Reading a nanobody interface with a DUF1493 family protein

The target is a protein of the DUF1493 family. Its binding site is mostly helical and combines hydrophobic side chains with glutamines and several acidic residues.

Target sequence: MNLAPNFPEDPVMQQLLQLLHEEIGLPKHKTLRLQTSINFDLGCNGAEAKQLVEALEQDFAVDLGDYDAYRYFHPPVFDVFLKRRAKGRGDKVPLTIGMLYLAIKTHSWDTQTLENLS

Starting nanobody (VHH) sequence: AVQLQASGGGFVQPGGSLRLSCAASGFRFKIAILNWFRQAPGKEREFVSEILVPSGSTYYADSVKGRFTISRDNSKNTVYLQMNSLRAEDTATYYCAKVTLNSGNNRVPAYWGQGTQVTVSS

In silico complex, binder last:
């Protein structure tokens, strides 16, 4: 796994990269960037997304604030059939490694702040 | 729930060796930061060693550098402290702790296990 030069080299980034490796897998031969999206570029979805967000709260003490999973991830298939379709059908916003890092550093999810990083 | 159980303490003569173990559960071990601390009677707990489990990077208090080695076994969710060239001043209860970030992004021990007693005496 190769990292772009602007990656932080602190313990928080080490923990985050290991979490991403364990939950969704990281490419061995591609350069990762802070702008790399876990949902679009790395293919994070359903169960993986749930585990990742749980870890933000449990392992990193992130207050999830205004986090809305449907902004970044598609609903489970059962939710689509159970009338949650409209809520989960909009275009998805990239969720980047940089956004995750900032949420961890600030211990809070603030959608406007995080998404203005891009 | 976070659980940390230190073991492997005992009685040893000066110059001897011991290996402590810290079995961990209730959190994602592979992303964790774990510490060893020790506390002698009547003294405050003091930092001994730290491991960043993701990278394997290690840090030591000056008083133990070159004598103690921290390590981990990811398959057993366990951290070890190999203590060599033990001295009387190493006598203490040894604790392992899970580190977290506080709001100032400082690493602080937040979860403590029960300790294991190490006694170094002739």
């Amino acid at each position: 796994m190769n990292l772009a030069p602007n990656f932080p080299e602190d313990p928080v980034m080490q923990q985050l990269l290991q979490l991403l490796h364990e939950e969704i897998g990281l490419p061995k031969h591609k350069t990762l960037r802070l702008q790399t999206s876990i949902n679009f570029d790395l293919g994070c979805n359903g169960a993986e997304a749930k585990q990742l967000v749980e870890a933000l709260e449990q392992d990193f003490a992130v207050d999830l604030g205004d986090y809305d999973a449907y902004r970044y991830f598609h609903p489970p298939v059962f939710d689509v059939f159970l009338k949650r379709r409209a809520k989960g059908r909009g275009d998805k916003v990239p969720l980047t490694i940089g956004m995750l890092y900032l949420a961890i550093k600030t211990h809070s999810w603030d959608t406007q702040t995080l998404e203005n990083l891009s | 729930a976070v659980q940390l159980q230190a073991s492997g303490g005992g009685f040893v003569q000066p110059g001897g060796s011991l290996r402590l173990s810290c079995a961990a559960s209730g959190f994602r071990f592979k992303i964790a930061i774990l510490n060893w601390f020790r506390q002698a009677p009547g003294k405050e707990r003091e930092f001994v060693s730290e491991i960043l489990v993701p990278s394997g990077s290690t840090y030591y208090a000056d008083s133990v550098k070159g004598r103690f080695t921290i390590s981990r076994d990811n398959s057993k969710n366990t951290v070890y402290l190999q203590m060599n060239s033990l001295r009387a001043e190493d006598t203490a209860t040894y604790y392992c702790a899970k580190v977290t970030l506080n709001s100032g992004n400082n690493r602080v021990p937040a979860y403590w296990g029960q300790g294991t007693q190490v006694t170094v005496s002739s």

Numbering runs sequentially along each chain, not by an antibody scheme. All structures and outcomes here come from computation, and none is measured in an experiment.

The starting binder is modelled as touching the target with all three binding loops, CDR1, CDR2 and CDR3. Each variant is made from and compared with the template, meaning the best design so far, which is initially the starting design.

1. Problem: Does L52K compromise recognition of the target? Solution: Yes, predicted recognition is compromised. In the template, L52 of CDR2 rests against the target's P11, a pairing of two nonpolar side chains. The variant cannot be placed reliably on the target, so its contacts are unknown, but a charged lysine is plausibly a poor partner for the proline ring. The template keeps L52.

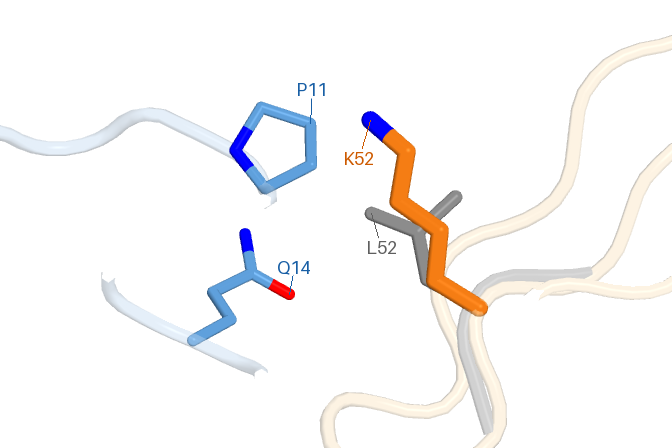
L52K is overlaid on the template's pose, with the old side chain gray, the new one orange and target residues P11 and Q14 blue. Throughout, dashed lines are the polar contacts of just the one model drawn; some don't hold up in repeat predictions, and the text doesn't count them.

2. Problem: Could L101T cost the binder some of its grip? Solution: Yes, the modelled grip loosens. L101 in CDR3 lies against target V12 while its backbone hydrogen-bonds to target H107. No dependable bound structure emerges for the variant. Threonine is shorter and more polar, so it probably covers V12 less well. Leucine stays.

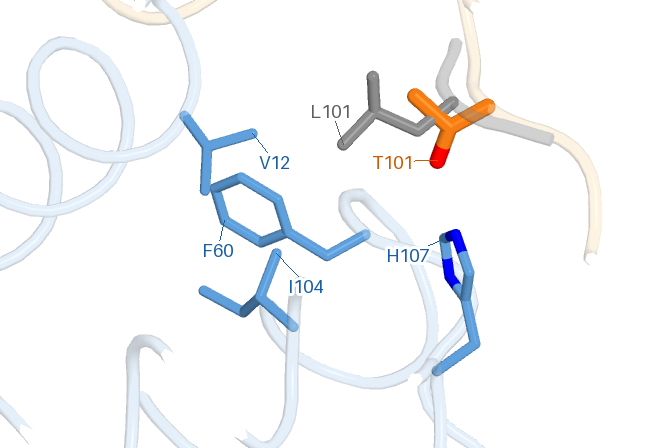
L101T is overlaid on the template's pose beside target V12, F60, I104 and H107.

3. Problem: The claim is that the P54Y variant binds better than the template. Agree or disagree? Solution: Disagree; it is predicted to bind worse. P54 in CDR2 nestles against the target's Q14, Q15 and Q18. With tyrosine, the binder's placement is uncertain. The large ring may crowd this helix, and removing proline may also relax a useful loop shape. The edit is dropped.

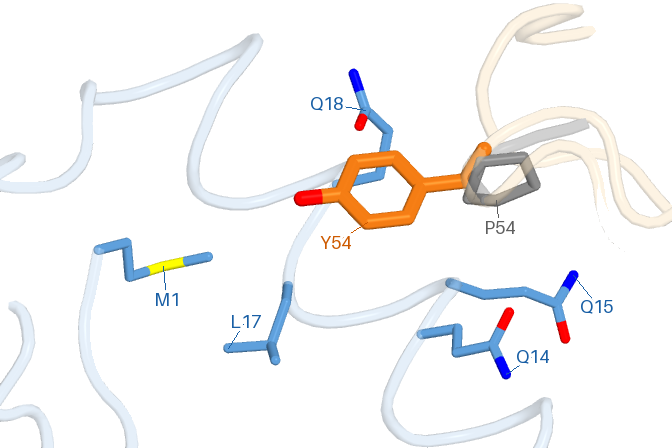
P54Y is superimposed on the template's pose, with target residues including Q14, Q15 and Q18.

4. Problem: Should you worry that R107V might harm binding? Solution: Yes, binding is predicted to worsen. The binder's R107, in CDR3, only grazes target P11, yet the valine variant has no trustworthy bound arrangement. So faint a contact does not explain the loss. Arginine is retained.

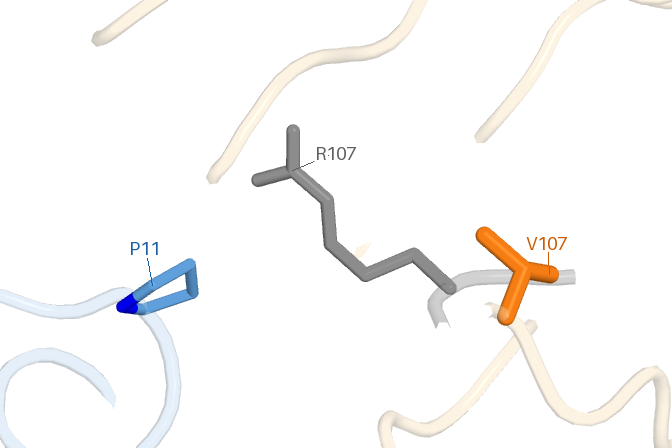
R107V is shown near target P11.

5. Problem: Is binding gained or reduced with S55A? Solution: Reduced, according to the prediction. S55 in CDR2 hydrogen-bonds to target Q14. The variant's contacts cannot be assigned, but alanine is serine without its hydroxyl, which suggests that this small polar group matters. The template keeps S55.

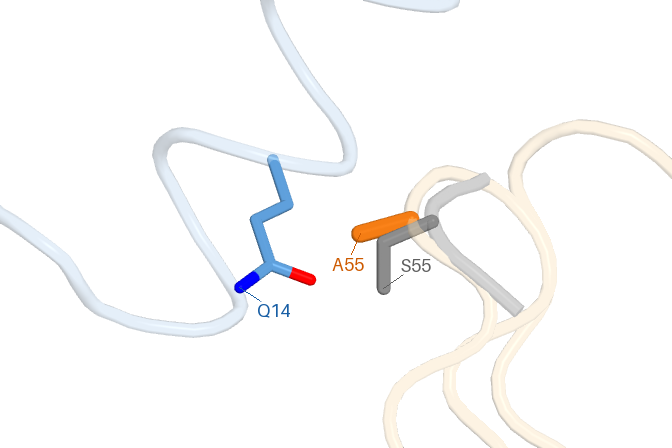
S55A is shown beside target Q14.

6. Problem: Does R28G compromise recognition of the target? Solution: Yes, recognition is expected to suffer. R28 in CDR1 forms salt bridges with target E23 and D59, hydrogen-bonds to Q51 and leans on A55 and D59. Its long, positively charged side chain suits this acidic patch. The glycine variant yields no reliable complex, plausibly because it has no side chain to do any of this work. R28 remains.

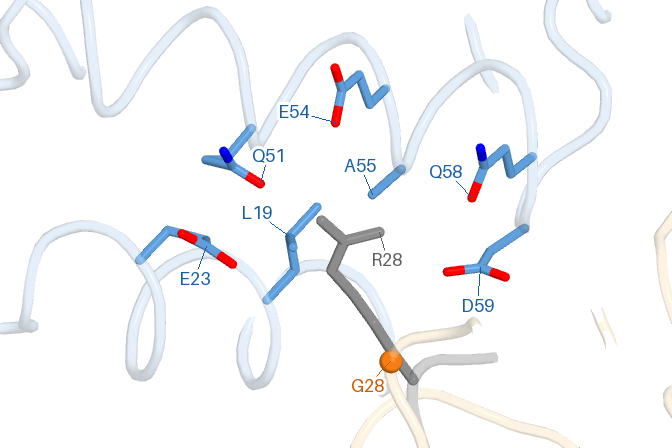
R28G is shown with target residues including E23, Q51, A55 and D59.

7. Problem: Could I31Q cost the binder some of its grip? Solution: Yes, the predicted grip loosens. I31 in CDR1 sits against target Q18, L19, D59 and F60, and its backbone hydrogen-bonds to Q15. Where glutamine would settle is unresolved. Its polar amide is probably a poor substitute for hydrocarbon next to L19 and F60, and the edit is not carried forward.

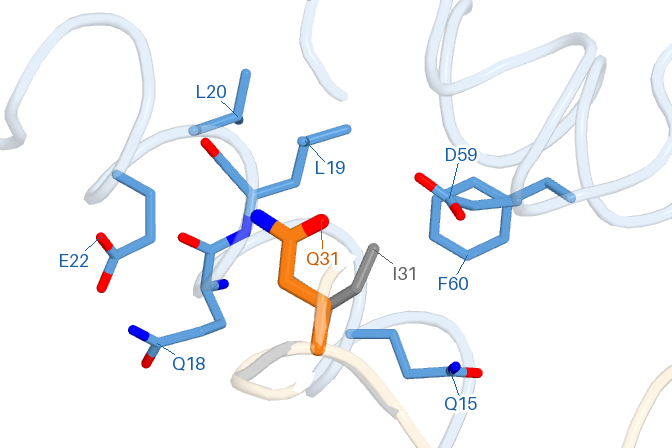
I31Q is overlaid on the template's pose among target residues including Q18, L19, D59 and F60.

8. Problem: The claim is that the R28Y variant is a better binder than the template. Agree or disagree? Solution: Disagree; its computed binding is worse. Tyrosine offers bulk and a hydroxyl, but it cannot reproduce arginine's salt bridges to target E23 and D59, and the variant finds no convincing position. Since both glycine and tyrosine fall short, charge and reach seem to matter more than size alone. Arginine stays.

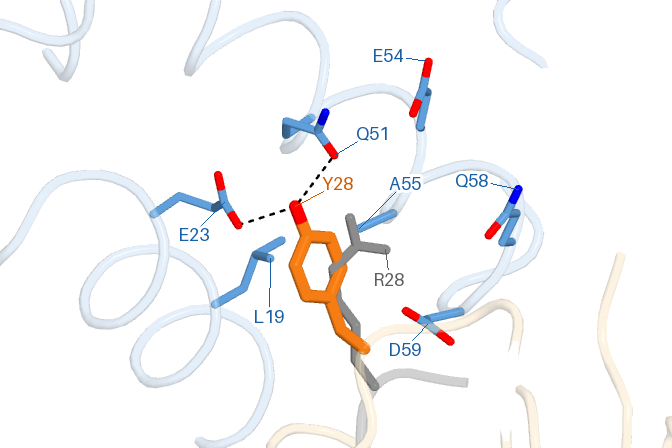
R28Y is shown with target residues including E23, Q51, E54 and D59.

9. Problem: Is there reason to fear for binding with N105Y? Solution: Yes, binding is expected to weaken. The binder's N105, in CDR3, touches the target's K105 and hydrogen-bonds to its backbone. The variant's interface is uncertain. A short amide may fit close to that backbone in a way that a long, rigid tyrosine cannot. The template keeps asparagine.

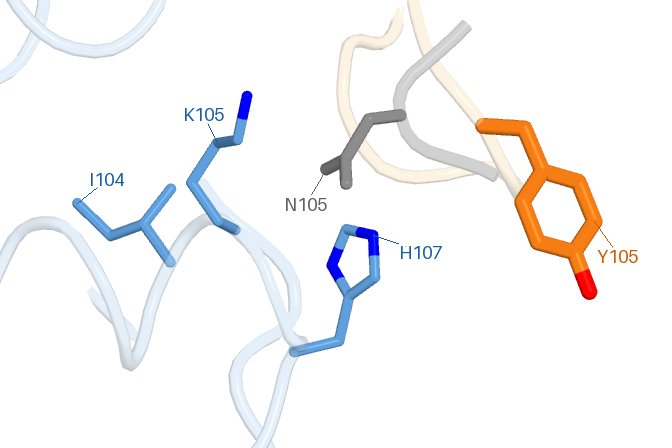
The binder's N105Y edit is shown beside target I104, K105 and H107.

10. Problem: Is binding gained or reduced with I31V? Solution: Predicted binding is reduced. Valine keeps isoleucine's branched, nonpolar character but is a carbon smaller, so it may not fill the space among target Q18, L19, D59 and F60. There is no reliable structure of the variant to confirm this. Together with I31Q, the result suggests that both shape and hydrophobicity count here, and I31 stays.

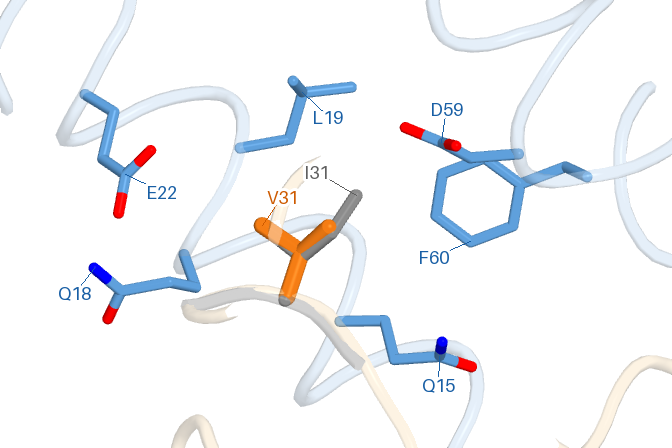
I31V is shown among target residues including Q18, L19, D59 and F60.

11. Problem: Does K30S compromise recognition of the target? Solution: No, predicted recognition improves. K30 in CDR1 forms a salt bridge with target E22, and serine replaces it with a hydrogen bond to the same residue. Meanwhile the binder's R28 gains its own salt bridge to E22, and I31 gains packing against target Q15. The smaller side chain may let its neighbours settle more closely while E22 still has a charged partner. This variant becomes the template.

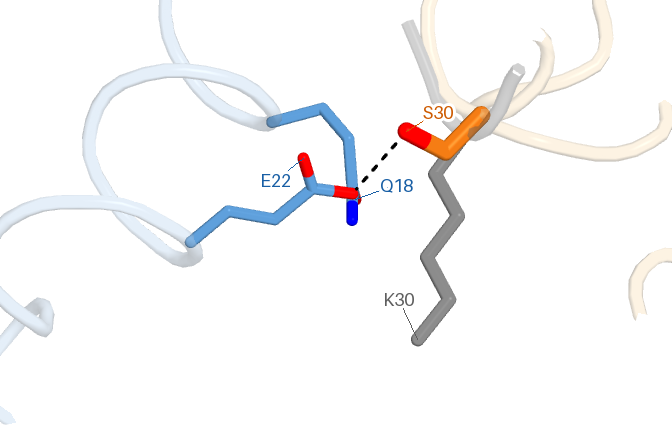
K30S is shown beside target Q18 and E22.

12. Problem: Could S103G cost the binder some of its grip? Solution: Yes, the computed grip loosens. S103 in CDR3 only brushes target H107, and glycine makes similarly faint contact with K105 and H107. These contacts do not account for the difference, although glycine could make the loop too flexible. S103 is kept.

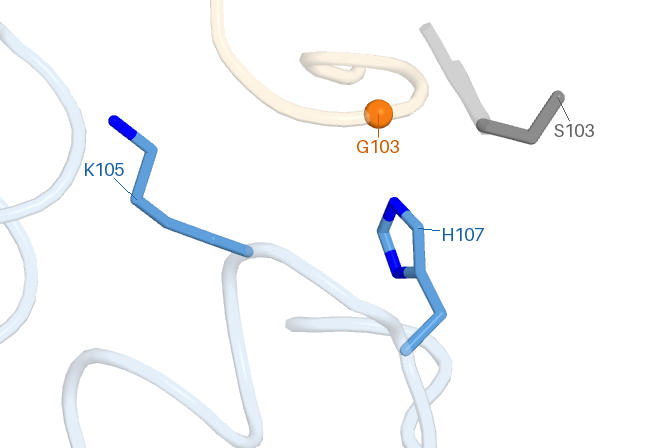
S103G is shown near target K105 and H107.

13. Problem: The claim is that the P54N variant binds better than the template. Agree or disagree? Solution: Disagree; it is predicted to bind far worse. Proline lies against target Q14, Q15 and Q18, whereas the asparagine variant has no credible placement. Asparagine is much smaller than the tyrosine tried earlier, so crowding alone is unlikely to explain both losses. Both edits remove proline's compact ring and its restraint on the backbone, a likelier common cause. P54 stays.

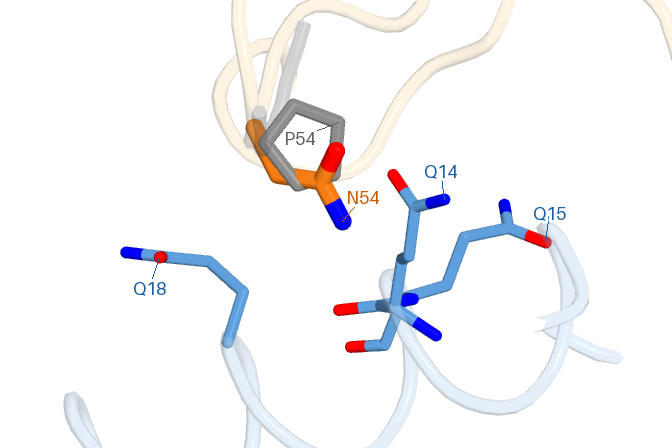
P54N is overlaid on the template's pose beside target Q14, Q15 and Q18.

14. Problem: Should you worry about L52K on a template that now carries K30S? Solution: Yes, binding is predicted to worsen greatly. Leucine again rests on target P11, and the lysine variant again cannot be positioned with confidence. A loss in both backgrounds supports the idea that this spot prefers a nonpolar side chain. The template is unchanged.

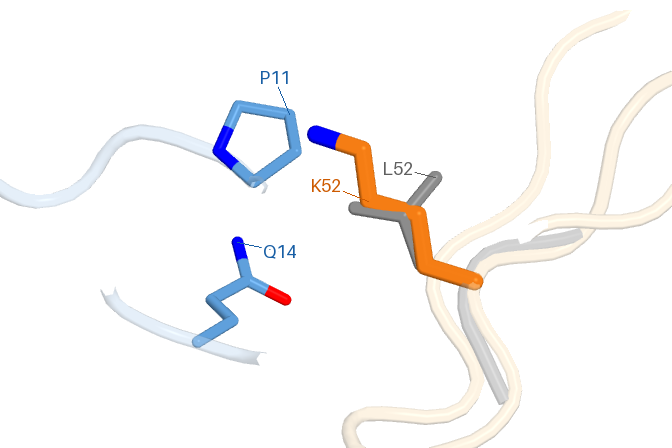
L52K is overlaid on the K30S template's pose beside target P11 and Q14.

15. Problem: Is binding gained or reduced with T100L? Solution: Gained, according to the prediction. T100 in CDR3 has no consistent contact with the target, while leucine reaches the rings of F60 and H107. Elsewhere, the binder's R28 backbone gains a hydrogen bond to target D59, K98 gains one to the D59 backbone, and L101 now touches target P11. In exchange, the binder loses I31's packing on Q15, N102's backbone hydrogen bond to H107 and N105's packing on K105. The added hydrophobic contact and new bonds appear to outweigh those losses. T100L joins K30S in the template.

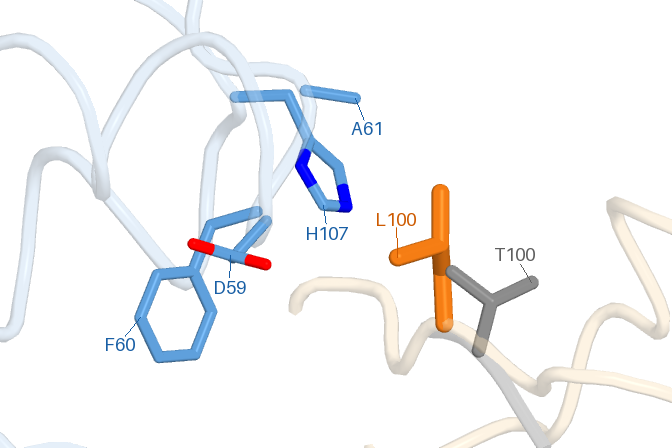
T100L is shown with target D59, F60, A61 and H107.

16. Problem: Does S30Y compromise recognition of the target? Solution: No, recognition is expected to improve. Serine hydrogen-bonds to target E22, whereas tyrosine lies across Q18, L19 and E22 and hydrogen-bonds to E23. The binder's R28 trades its contact with target L19 and its salt bridge to E22 for a hydrogen bond to Q51 and packing on A55 and D59, as seen in the starting design. P54 loses its packing against target Q14. Tyrosine probably surpasses serine, and lysine before it, by covering more of the helix while still making a polar contact. S30Y enters the template.

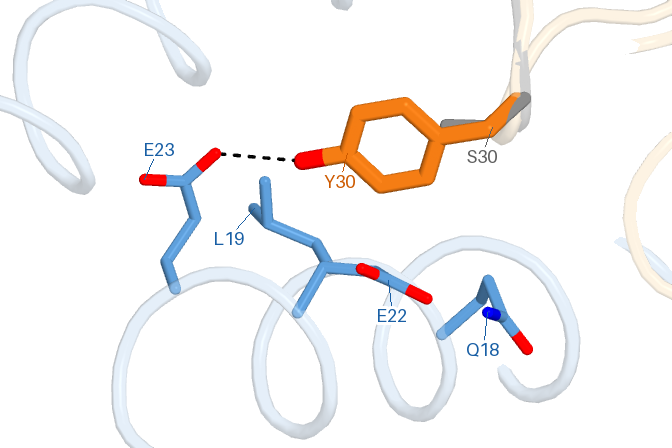
S30Y is shown with target Q18, L19, E22 and E23.

17. Problem: Could N102T cost the binder some of its grip? Solution: Yes, the modelled grip loosens. At this CDR3 position, asparagine and threonine both only skim target K105 and H107. The neighbouring S103 exchanges a hydrogen bond from its own backbone to K105 for one from its side chain to the K105 backbone. That small rearrangement does not clearly explain the result. The template keeps N102.

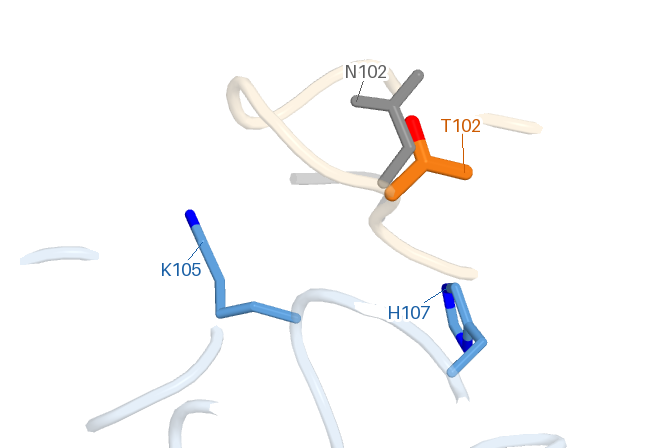
N102T is shown near target K105 and H107.

The best design overall is variant 16, which differs from the start by K30Y, reached through serine, and T100L. It is predicted to bind far better than the starting design, and its interface is modelled with confidence.

Final sequence: AVQLQASGGGFVQPGGSLRLSCAASGFRFYIAILNWFRQAPGKEREFVSEILVPSGSTYYADSVKGRFTISRDNSKNTVYLQMNSLRAEDTATYYCAKVLLNSGNNRVPAYWGQGTQVTVSS

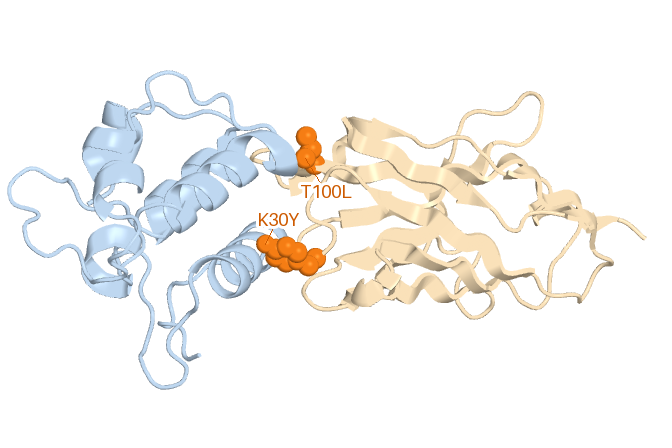
The final complex is shown with the target pale blue, the binder pale orange and the side chains that differ from the start, Y30 and L100, as orange spheres.

What does this target want from a binder? In CDR1, the predictions favor arginine at 28, where its positive charge meets target E23, E54 and D59. At 30 they favor tyrosine, which can both cover the helix around target L19 and hydrogen-bond to E23. At 31 they favor isoleucine, fitted against target L19 and F60.

In CDR2, the preferred residues are a nonpolar leucine at 52 against target P11, proline at 54 against Q15 and Q18, and a small hydroxyl-bearing serine at 55 for Q14. In CDR3, leucines at 100 and 101 cover target F60, P11 and V12. Polar contacts surround them, from the binder's K98 to the target's D59 backbone and from its S103 and N105 to target K105.

The predictions argue against removing the charge at binder position 28, putting polar or charged residues at 31, 52 or 101, trimming I31 or S55, replacing P54, or placing a bulky ring at 105. They also call for care with N102, S103 and R107, where the edits tried lower predicted binding even though those residues make only light contact in the templates tested.